A minibinder against a cotton histidine-containing phosphotransfer protein

The binder covered a helical surface on the histidine-containing phosphotransfer protein of Gossypium, where leucine and phenylalanine side chains lay beside a pair of glycines, among serines and charged residues. The starting design, an 88-residue minibinder, met this surface mainly with its first and third helices. Every structure and binding outcome described here was predicted by computation, and none was measured.

Target sequence: MAASSSREAMNKQLLDFIHSMEQEGLVDYRFAKVHMLKESSGPFFFASLLPTFCHDSTATLRDLTVALGQPLLNYHDLGELCFKIKGGAACLGVCRMAHACGQLHQAVQNRATKESLITALNAAKQEFSIMQEKLETLVQLETKIVSNETDCP

Starting binder: SSAAQRQLEALQVWAQAIAEHVSLMKNPEIKEELEDDLDELYGILRRIKRAIRRAARNDTRRIRRKIKRLERKAVRKPLHIHRGIFRN

This is the structural model for those sequences.
Amino acid sequence: MAASSSREAMNKQLLDFIHSMEQEGLVDYRFAKVHMLKESSGPFFFASLLPTFCHDSTATLRDLTVALGQPLLNYHDLGELCFKIKGGAACLGVCRMAHACGQLHQAVQNRATKESLITALNAAKQEFSIMQEKLETLVQLETKIVSNETDCP
Amino acid sequence: SSAAQRQLEALQVWAQAIAEHVSLMKNPEIKEELEDDLDELYGILRRIKRAIRRAARNDTRRIRRKIKRLERKAVRKPLHIHRGIFRN
Repeated sequence: MAASSSREAMNKQLLDFIHSMEQEGLVDYRFAKVHMLKESSGPFFFASLLPTFCHDSTATLRDLTVALGQPLLNYHDLGELCFKIKGGAACLGVCRMAHACGQLHQAVQNRATKESLITALNAAKQEFSIMQEKLETLVQLETKIVSNETDCP
Repeated sequence: SSAAQRQLEALQVWAQAIAEHVSLMKNPEIKEELEDDLDELYGILRRIKRAIRRAARNDTRRIRRKIKRLERKAVRKPLHIHRGIFRN
């Protein structure tokens, strides 16, 4: 019962952390739904998605930064990059970051000035930085739970 | 039963999010390819819905792999942007 209670406490901590992200508006209901898939997929299903999302987002934001540093802007290519990162965030339910990426995408589609695009890109970078930190914490909580499950008699 | 139903619902939510993203794609060849993949996926989800009373654990695992792969195609990989900005 003590091991079961400790595991229950860690699961509650994990779910409370996700709930707090929902309360802050960082994620929507899709995030929790995708997390639920670990129940039938194995303990690392959701935790494996998160590093991939962060890696892809980092790479895409770097590509956007490089593209905005060019003397002539390729609005088509900028739009494709924005669509990619917005889609990744939206599909995972990372809705506040998805919104910031959507604002950048719309500015690109409207052919906004380089200044406006840089401002929108910085907003998206800030939202990603917030999410990256939260997702790294979540992976640590998931890993801690899995460690206790393997120690369970 | 209840656990299988929750898993089916989660898969449907995830697939729908991917479908919404694909519906906005501008490249018609990629969009059509992914829409075909989504149609196949929805067919599988319908079969799982009918088979829930039979404990479709293995089928659920296969579907999650397919959805994960489709999400990679639609979101993480399909924009193979052939431009110099990646090389600079």

Each mutant was made from, and compared with, the best design so far, called the reference. All swaps were in the binder.

1. The first mutant combined L24H and R64Q. Leu24, on helix 1, had rested against target Phe83, while Arg64, on helix 3, had hydrogen-bonded to target Ser40 and Ser41 and leaned on Phe45. Predicted affinity was far lower. The binder could not be placed reliably, so there were no new contacts to read, and the loss could not be assigned to either swap.

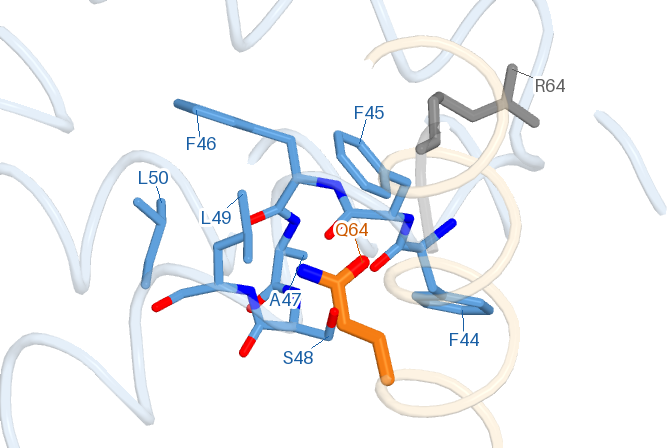
R64Q overlaid on the reference pose near target Phe45, Ser48 and Leu49, with the old side chain gray, the new one orange and target residues blue. Here and below, any dashes link polar atoms that lie close in one sampled model; a bond that most other predictions lack is treated as absent in the text.

2. V75D put a carboxylate on helix 3 where valine had covered target Gly87 and Gly88. The calculation strongly disfavored it and gave no trustworthy binding mode. Glycines offer no side chain to pair with a charge, so the aspartate probably would have shed water without compensation.

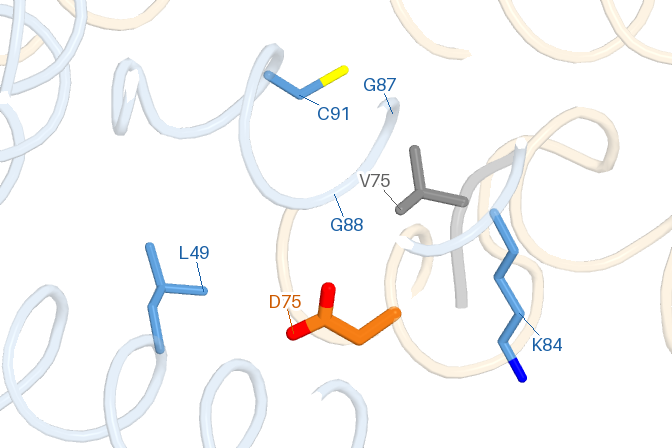
V75D overlaid on the reference pose, with target Lys84, Gly87, Gly88 and Cys91.

3. R64H replaced only the arginine that had reached target Ser40, Ser41 and Phe45. This mutant scored about level with the reference and was not kept. His64 made no lasting contact, which suggested that the arginine's hydrogen bonds were worth little, as is common where water competes for them.

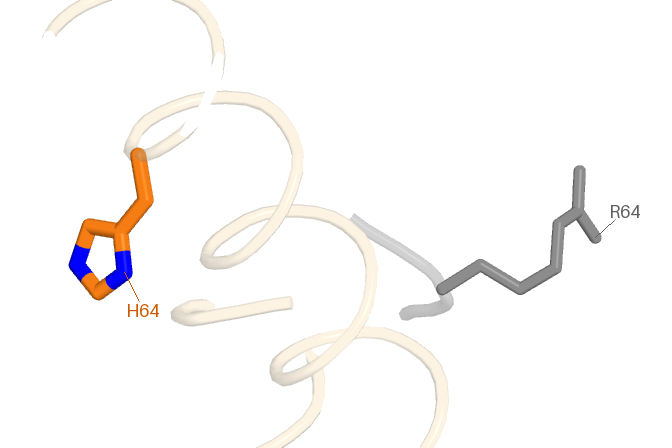
R64H with the old binder superposed on the new pose and no target residue near enough to draw.

4. R6L and E71R came together. Arg6, on helix 1, had lain against target Met36, and Glu71, on helix 3, had grazed target Cys91. The pair was predicted to bind far worse. No convincing complex emerged, leaving it unclear which swap did the damage, or how.

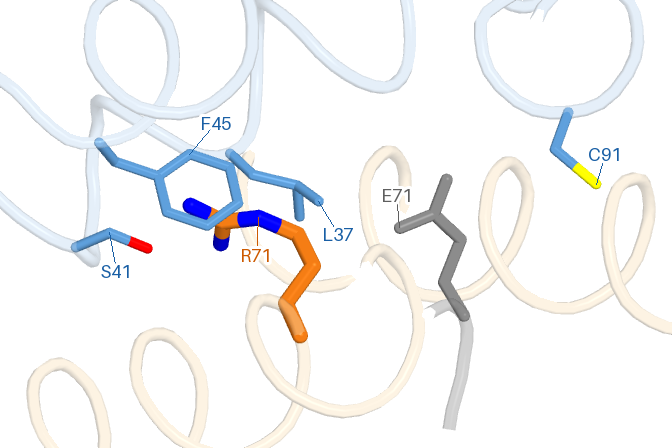
E71R overlaid on the reference pose, with target Leu37, Ser41, Phe45 and Cys91.

5. F86K exchanged a phenylalanine near the end of helix 3 that had no consistent partner on the target. The predicted effect was neutral, and the starting design remained the reference. Lysine found no partner either, so in this pose the position apparently lay outside the interface.

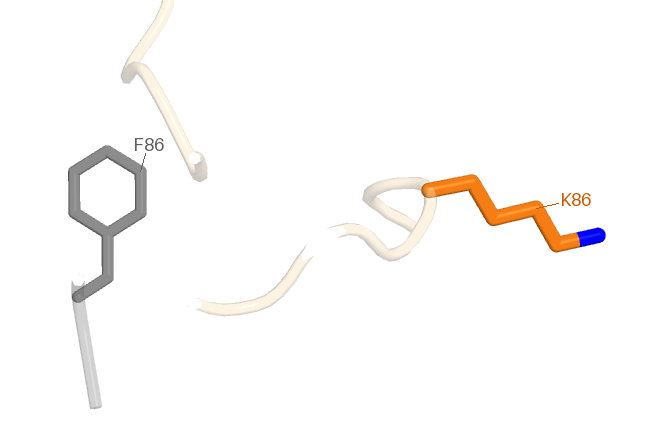
F86K with the old binder superposed on the new pose and no target residue within drawing range.

6. K68Y placed an aromatic ring on helix 3 where lysine had only brushed target Ser48 and Leu49. Predicted affinity was far higher, and this mutant became the reference. Tyr68 itself merely grazed target Ser40, but the binder had shifted. Its Trp14 gained a hydrogen bond to the backbone of target Cys91 and a contact with Leu92, its Ile18 reached target Cys91, and its Glu20 lost a salt bridge to target Arg30. Binder Val75 and Leu79 now sat on the hydrophobic patch around target Phe45. The gain probably came from this reseating, although the tyrosine's own contacts did not explain the move.

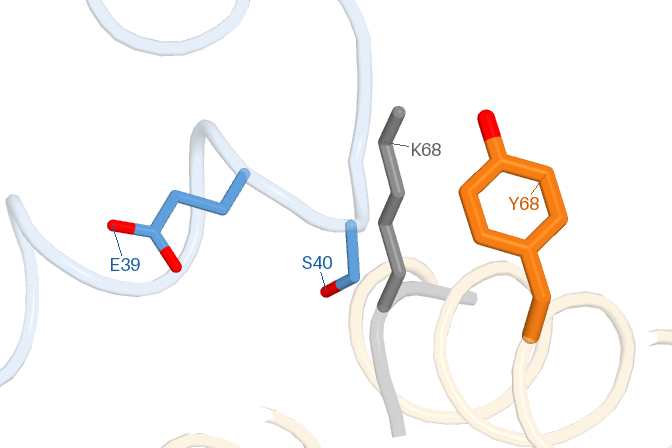
K68Y with the old binder superposed on the new pose, beside target Glu39 and Ser40.

7. L24E introduced an acid in place of the leucine lying on target Phe83. Predicted binding was essentially unchanged, and leucine was retained. Glu24 still rested on the ring, presumably through its methylene groups, which would leave the carboxylate free to face water.

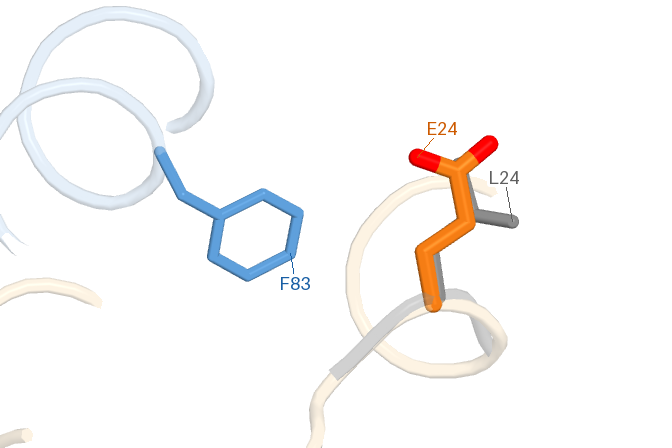
L24E beside target Phe83.

8. V75G removed the side chain that now nestled against target Leu37, Ser41 and Phe45. The mutant scored far below the reference, with no dependable pose. Losing nonpolar cover over this patch was a likely cause, and glycine's flexibility may also have loosened helix 3.

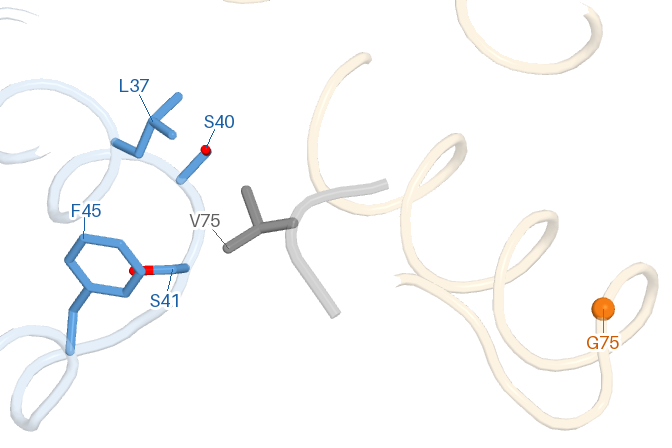
V75G overlaid on the reference pose, with target Leu37, Ser40, Ser41 and Phe45.

9. K26E reversed a charge in the loop after helix 1, where lysine had made glancing contact with target Glu80. The calculation was indifferent, and the swap was not carried forward. Glu26 sat near the like charge of target Glu80, and binder Ile85 lost contact with target Lys84. Solvent and loop mobility may have softened the repulsion.

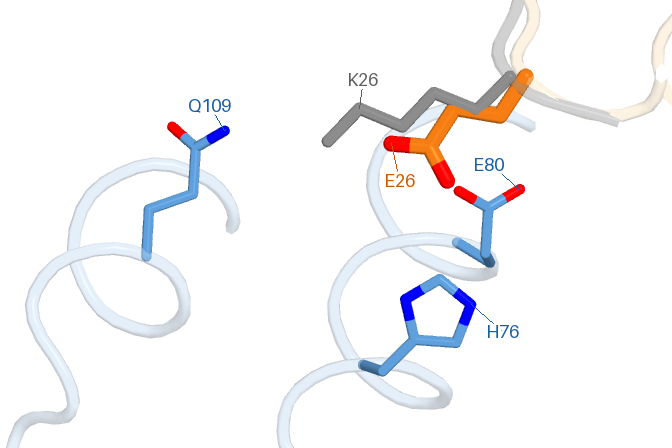
K26E with target His76, Glu80 and Gln109.

10. A10G deleted a helix 1 methyl group that had been tucked against target Lys33 and Leu37. The predicted effect was negative. Gly10 hardly reached those residues, binder Trp14 lost its hydrogen bond to target Cys91, and binder Val75 left target Leu37. Binder Arg6 traded its contact with target Met36 for a salt bridge to Glu39. Alanine seemed to provide a close fit and a firm helix, for which the new ion pair was no substitute.

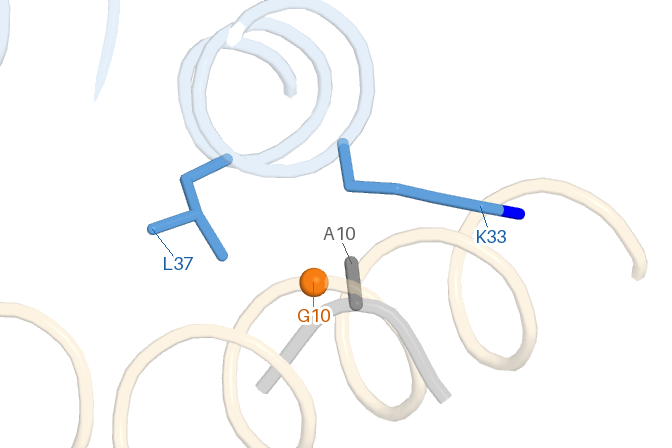
A10G facing target Lys33 and Leu37.

11. L79K put a charged side chain on helix 3 where leucine had touched target Phe45 and Leu49. This mutant was predicted to bind much worse. Lys79 held no stable contact and the pose moved, undoing the contacts that binder Trp14 and Ile18 had gained around target Cys91. Salt bridges formed from binder Arg6 to target Glu39 and from binder Glu20 to target Arg30. The nonpolar patch probably could not accommodate the amine, and again added ion pairs did not make up for lost packing.

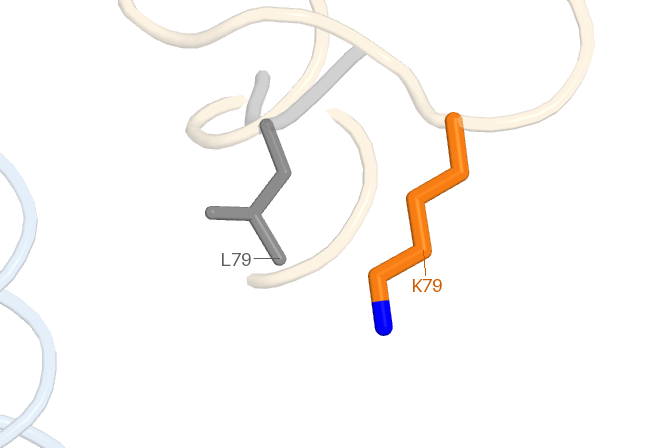
L79K with the old binder superposed on the new pose and no target residue close enough to show.

12. V75G returned, this time with H82F. Val75 had contacted target Leu37, Ser41 and Phe45, while His82, further along helix 3, had hydrogen-bonded to the backbone of target Gly88 and touched Leu92. The mutant scored on a par with the reference, which stayed in place. Phe82 settled against target Leu49, Phe53 and Gly88, the Gly75 backbone hydrogen-bonded to target Ser41, and binder Pro78 took over contact with target Leu37 and Phe45. Since V75G alone had been so costly, H82F accounted for the recovery, plausibly by anchoring the helix at another hydrophobic site.

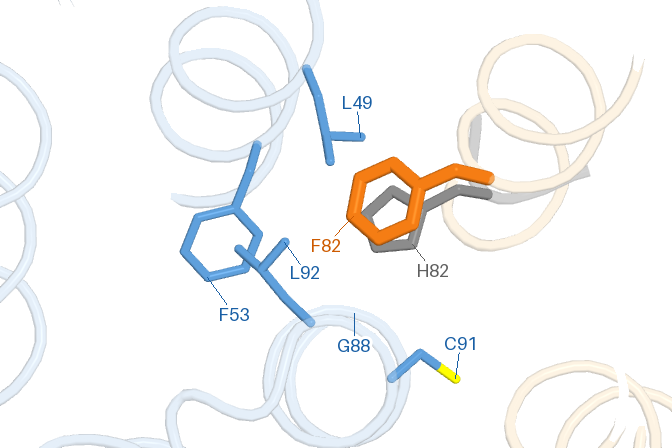
H82F among target Leu49, Phe53, Gly88, Cys91 and Leu92.

13. H82F was next paired with E71A, with Val75 intact. Glu71 had only skimmed target Ser40, and His82 had lain on target Gly88 and Leu92. The calculation favored this mutant, and it became the reference. Ala71 remained marginal, whereas Phe82 fitted among target Leu49, Phe53, Gly88, Cys91 and Leu92. Binder Tyr68 and Arg72 closed onto target Ser40 and binder Ile85 onto target Cys91, though binder Trp14 lost touch with target Leu92. The largely nonpolar pocket probably suited a phenyl ring better than an imidazole, in line with mutant 12, but a contribution from the helix-favoring alanine could not be excluded.

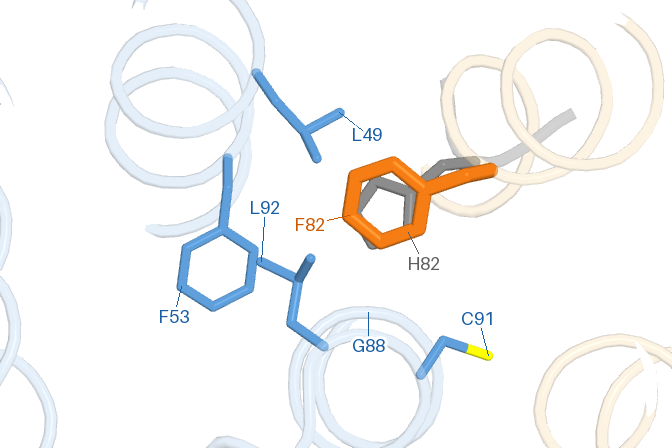
H82F in the mutant also carrying E71A, with target Leu49, Phe53, Gly88, Cys91 and Leu92.

14. Q7Y replaced a helix 1 glutamine that had touched target Leu37 and hydrogen-bonded to target Glu39, Ser40 and the backbone of Met36. Predicted affinity fell far below that of the reference. Tyr7 lay against target Leu37 and Ser40 without those hydrogen bonds. Binder Glu9 gained a salt bridge to target Lys33 and binder Ala17 reached target Cys91, but binder Phe86 lost target Ser57 and Thr60. The bulky ring apparently could not reproduce the amide's polar fit and may have disturbed the far end of the interface.

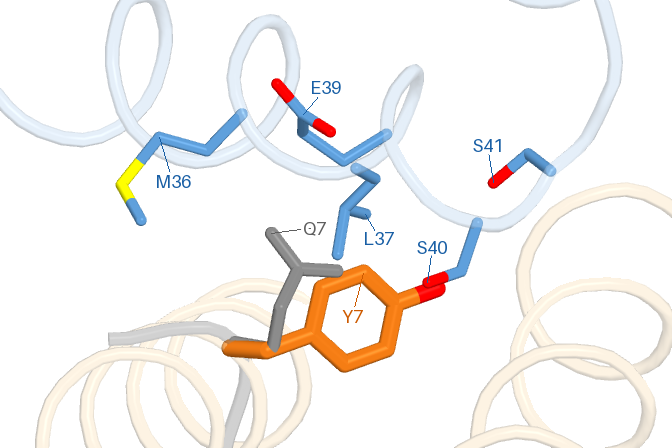
Q7Y with target Met36, Leu37, Glu39, Ser40 and Ser41.

15. W14V shrank the tryptophan that had spanned target Val34, Leu37, Phe45 and Leu49 and hydrogen-bonded to the backbone of Cys91. The mutant was predicted to bind worse. Valine reached only target Val34 and Leu37, while binder Gln7 and Ala10 came away from target Leu37, and binder Tyr68 from target Ser40. A short, branched side chain most likely left the indole's space unfilled, and it had no hydrogen-bond donor to offer.

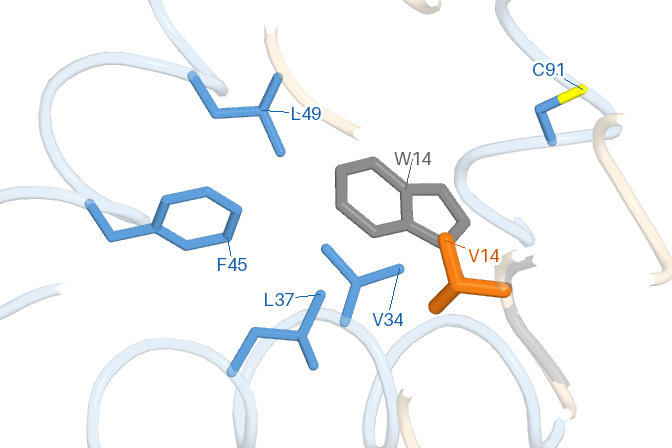
W14V with target Val34, Leu37, Phe45, Leu49 and Cys91.

16. V75M and F82N together altered the valine on target Leu37 and Phe45 and the ring in the pocket beside target Phe53. The predicted effect was strongly negative, and the binder found no reliable placement. A small polar amide would be a poor match for that pocket, but the longer methionine might also have interfered, and the swaps were not tested apart.

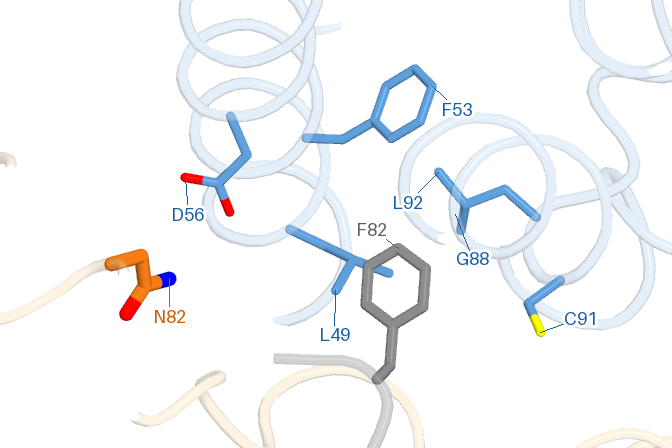
F82N overlaid on the reference pose, with target Leu49, Phe53, Gly88 and Leu92.

17. Y68G and F86N removed two aromatic rings from helix 3. Tyr68 had rested on target Ser40, and Phe86, idle in the starting pose, by now lay among target Phe53, Asp56, Ser57, Thr60, Lys84, Ile85 and Gly88. This mutant scored far below the reference. Gly68 made no persistent contact, and Asn86 kept only target Asp56. Binder Arg72 also left target Ser40, and binder Ile85 left target Lys84 and Gly87. Emptying the site around position 86 and loosening the helix at position 68 were both plausible causes, and their shares could not be separated.

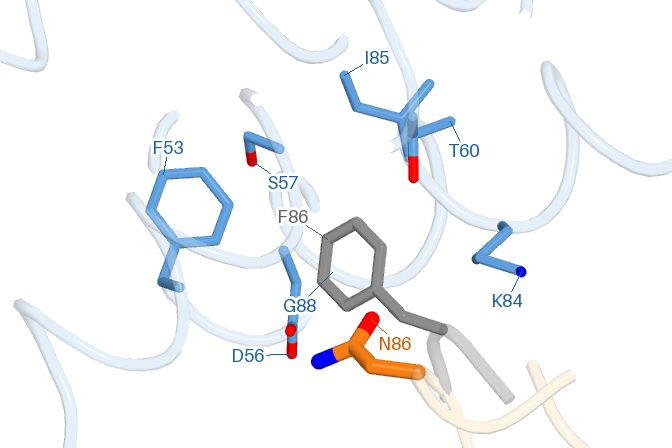
F86N with target Phe53, Asp56, Ser57, Thr60, Lys84, Ile85 and Gly88.

The best design was mutant 13, carrying K68Y, E71A and H82F. Its interface was modelled with confidence, and its predicted affinity was far higher than that of the starting design.

Final binder: SSAAQRQLEALQVWAQAIAEHVSLMKNPEIKEELEDDLDELYGILRRIKRAIRRAARNDTRRIRRKIYRLARKAVRKPLHIFRGIFRN

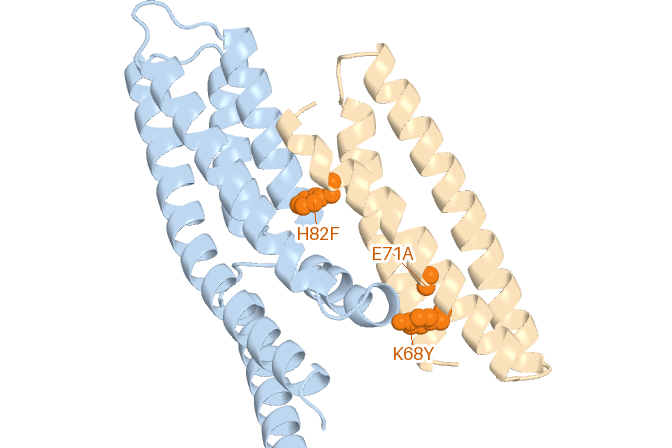
The final complex, with the target pale blue, the binder pale orange and the side chains from K68Y, E71A and H82F as orange spheres.

The predictions favored a binder that covered the target's hydrophobic stretch from Leu37 through Phe45 and Leu49 to Phe53. On binder helix 1, that meant a large aromatic at Trp14, a snug methyl at Ala10 and a hydrogen-bonding amide at Gln7. On helix 3, it meant aliphatic side chains at Val75 and Leu79, a nonpolar ring at Phe82, and Tyr68, which seemed to act through the pose. Binder Phe86 was well enclosed in the final complex and probably mattered there, a reminder that tolerance seen in one pose need not hold in another.

Single swaps at binder positions 24, 26 and 64 made little difference when tested, and peripheral salt bridges did not rescue poorer packing. By these calculations, the things to avoid in the binder were charge at positions 75 and 79, a bulky ring at 7, a small side chain at 14, and glycine at 10 or, without compensating packing elsewhere, at 75.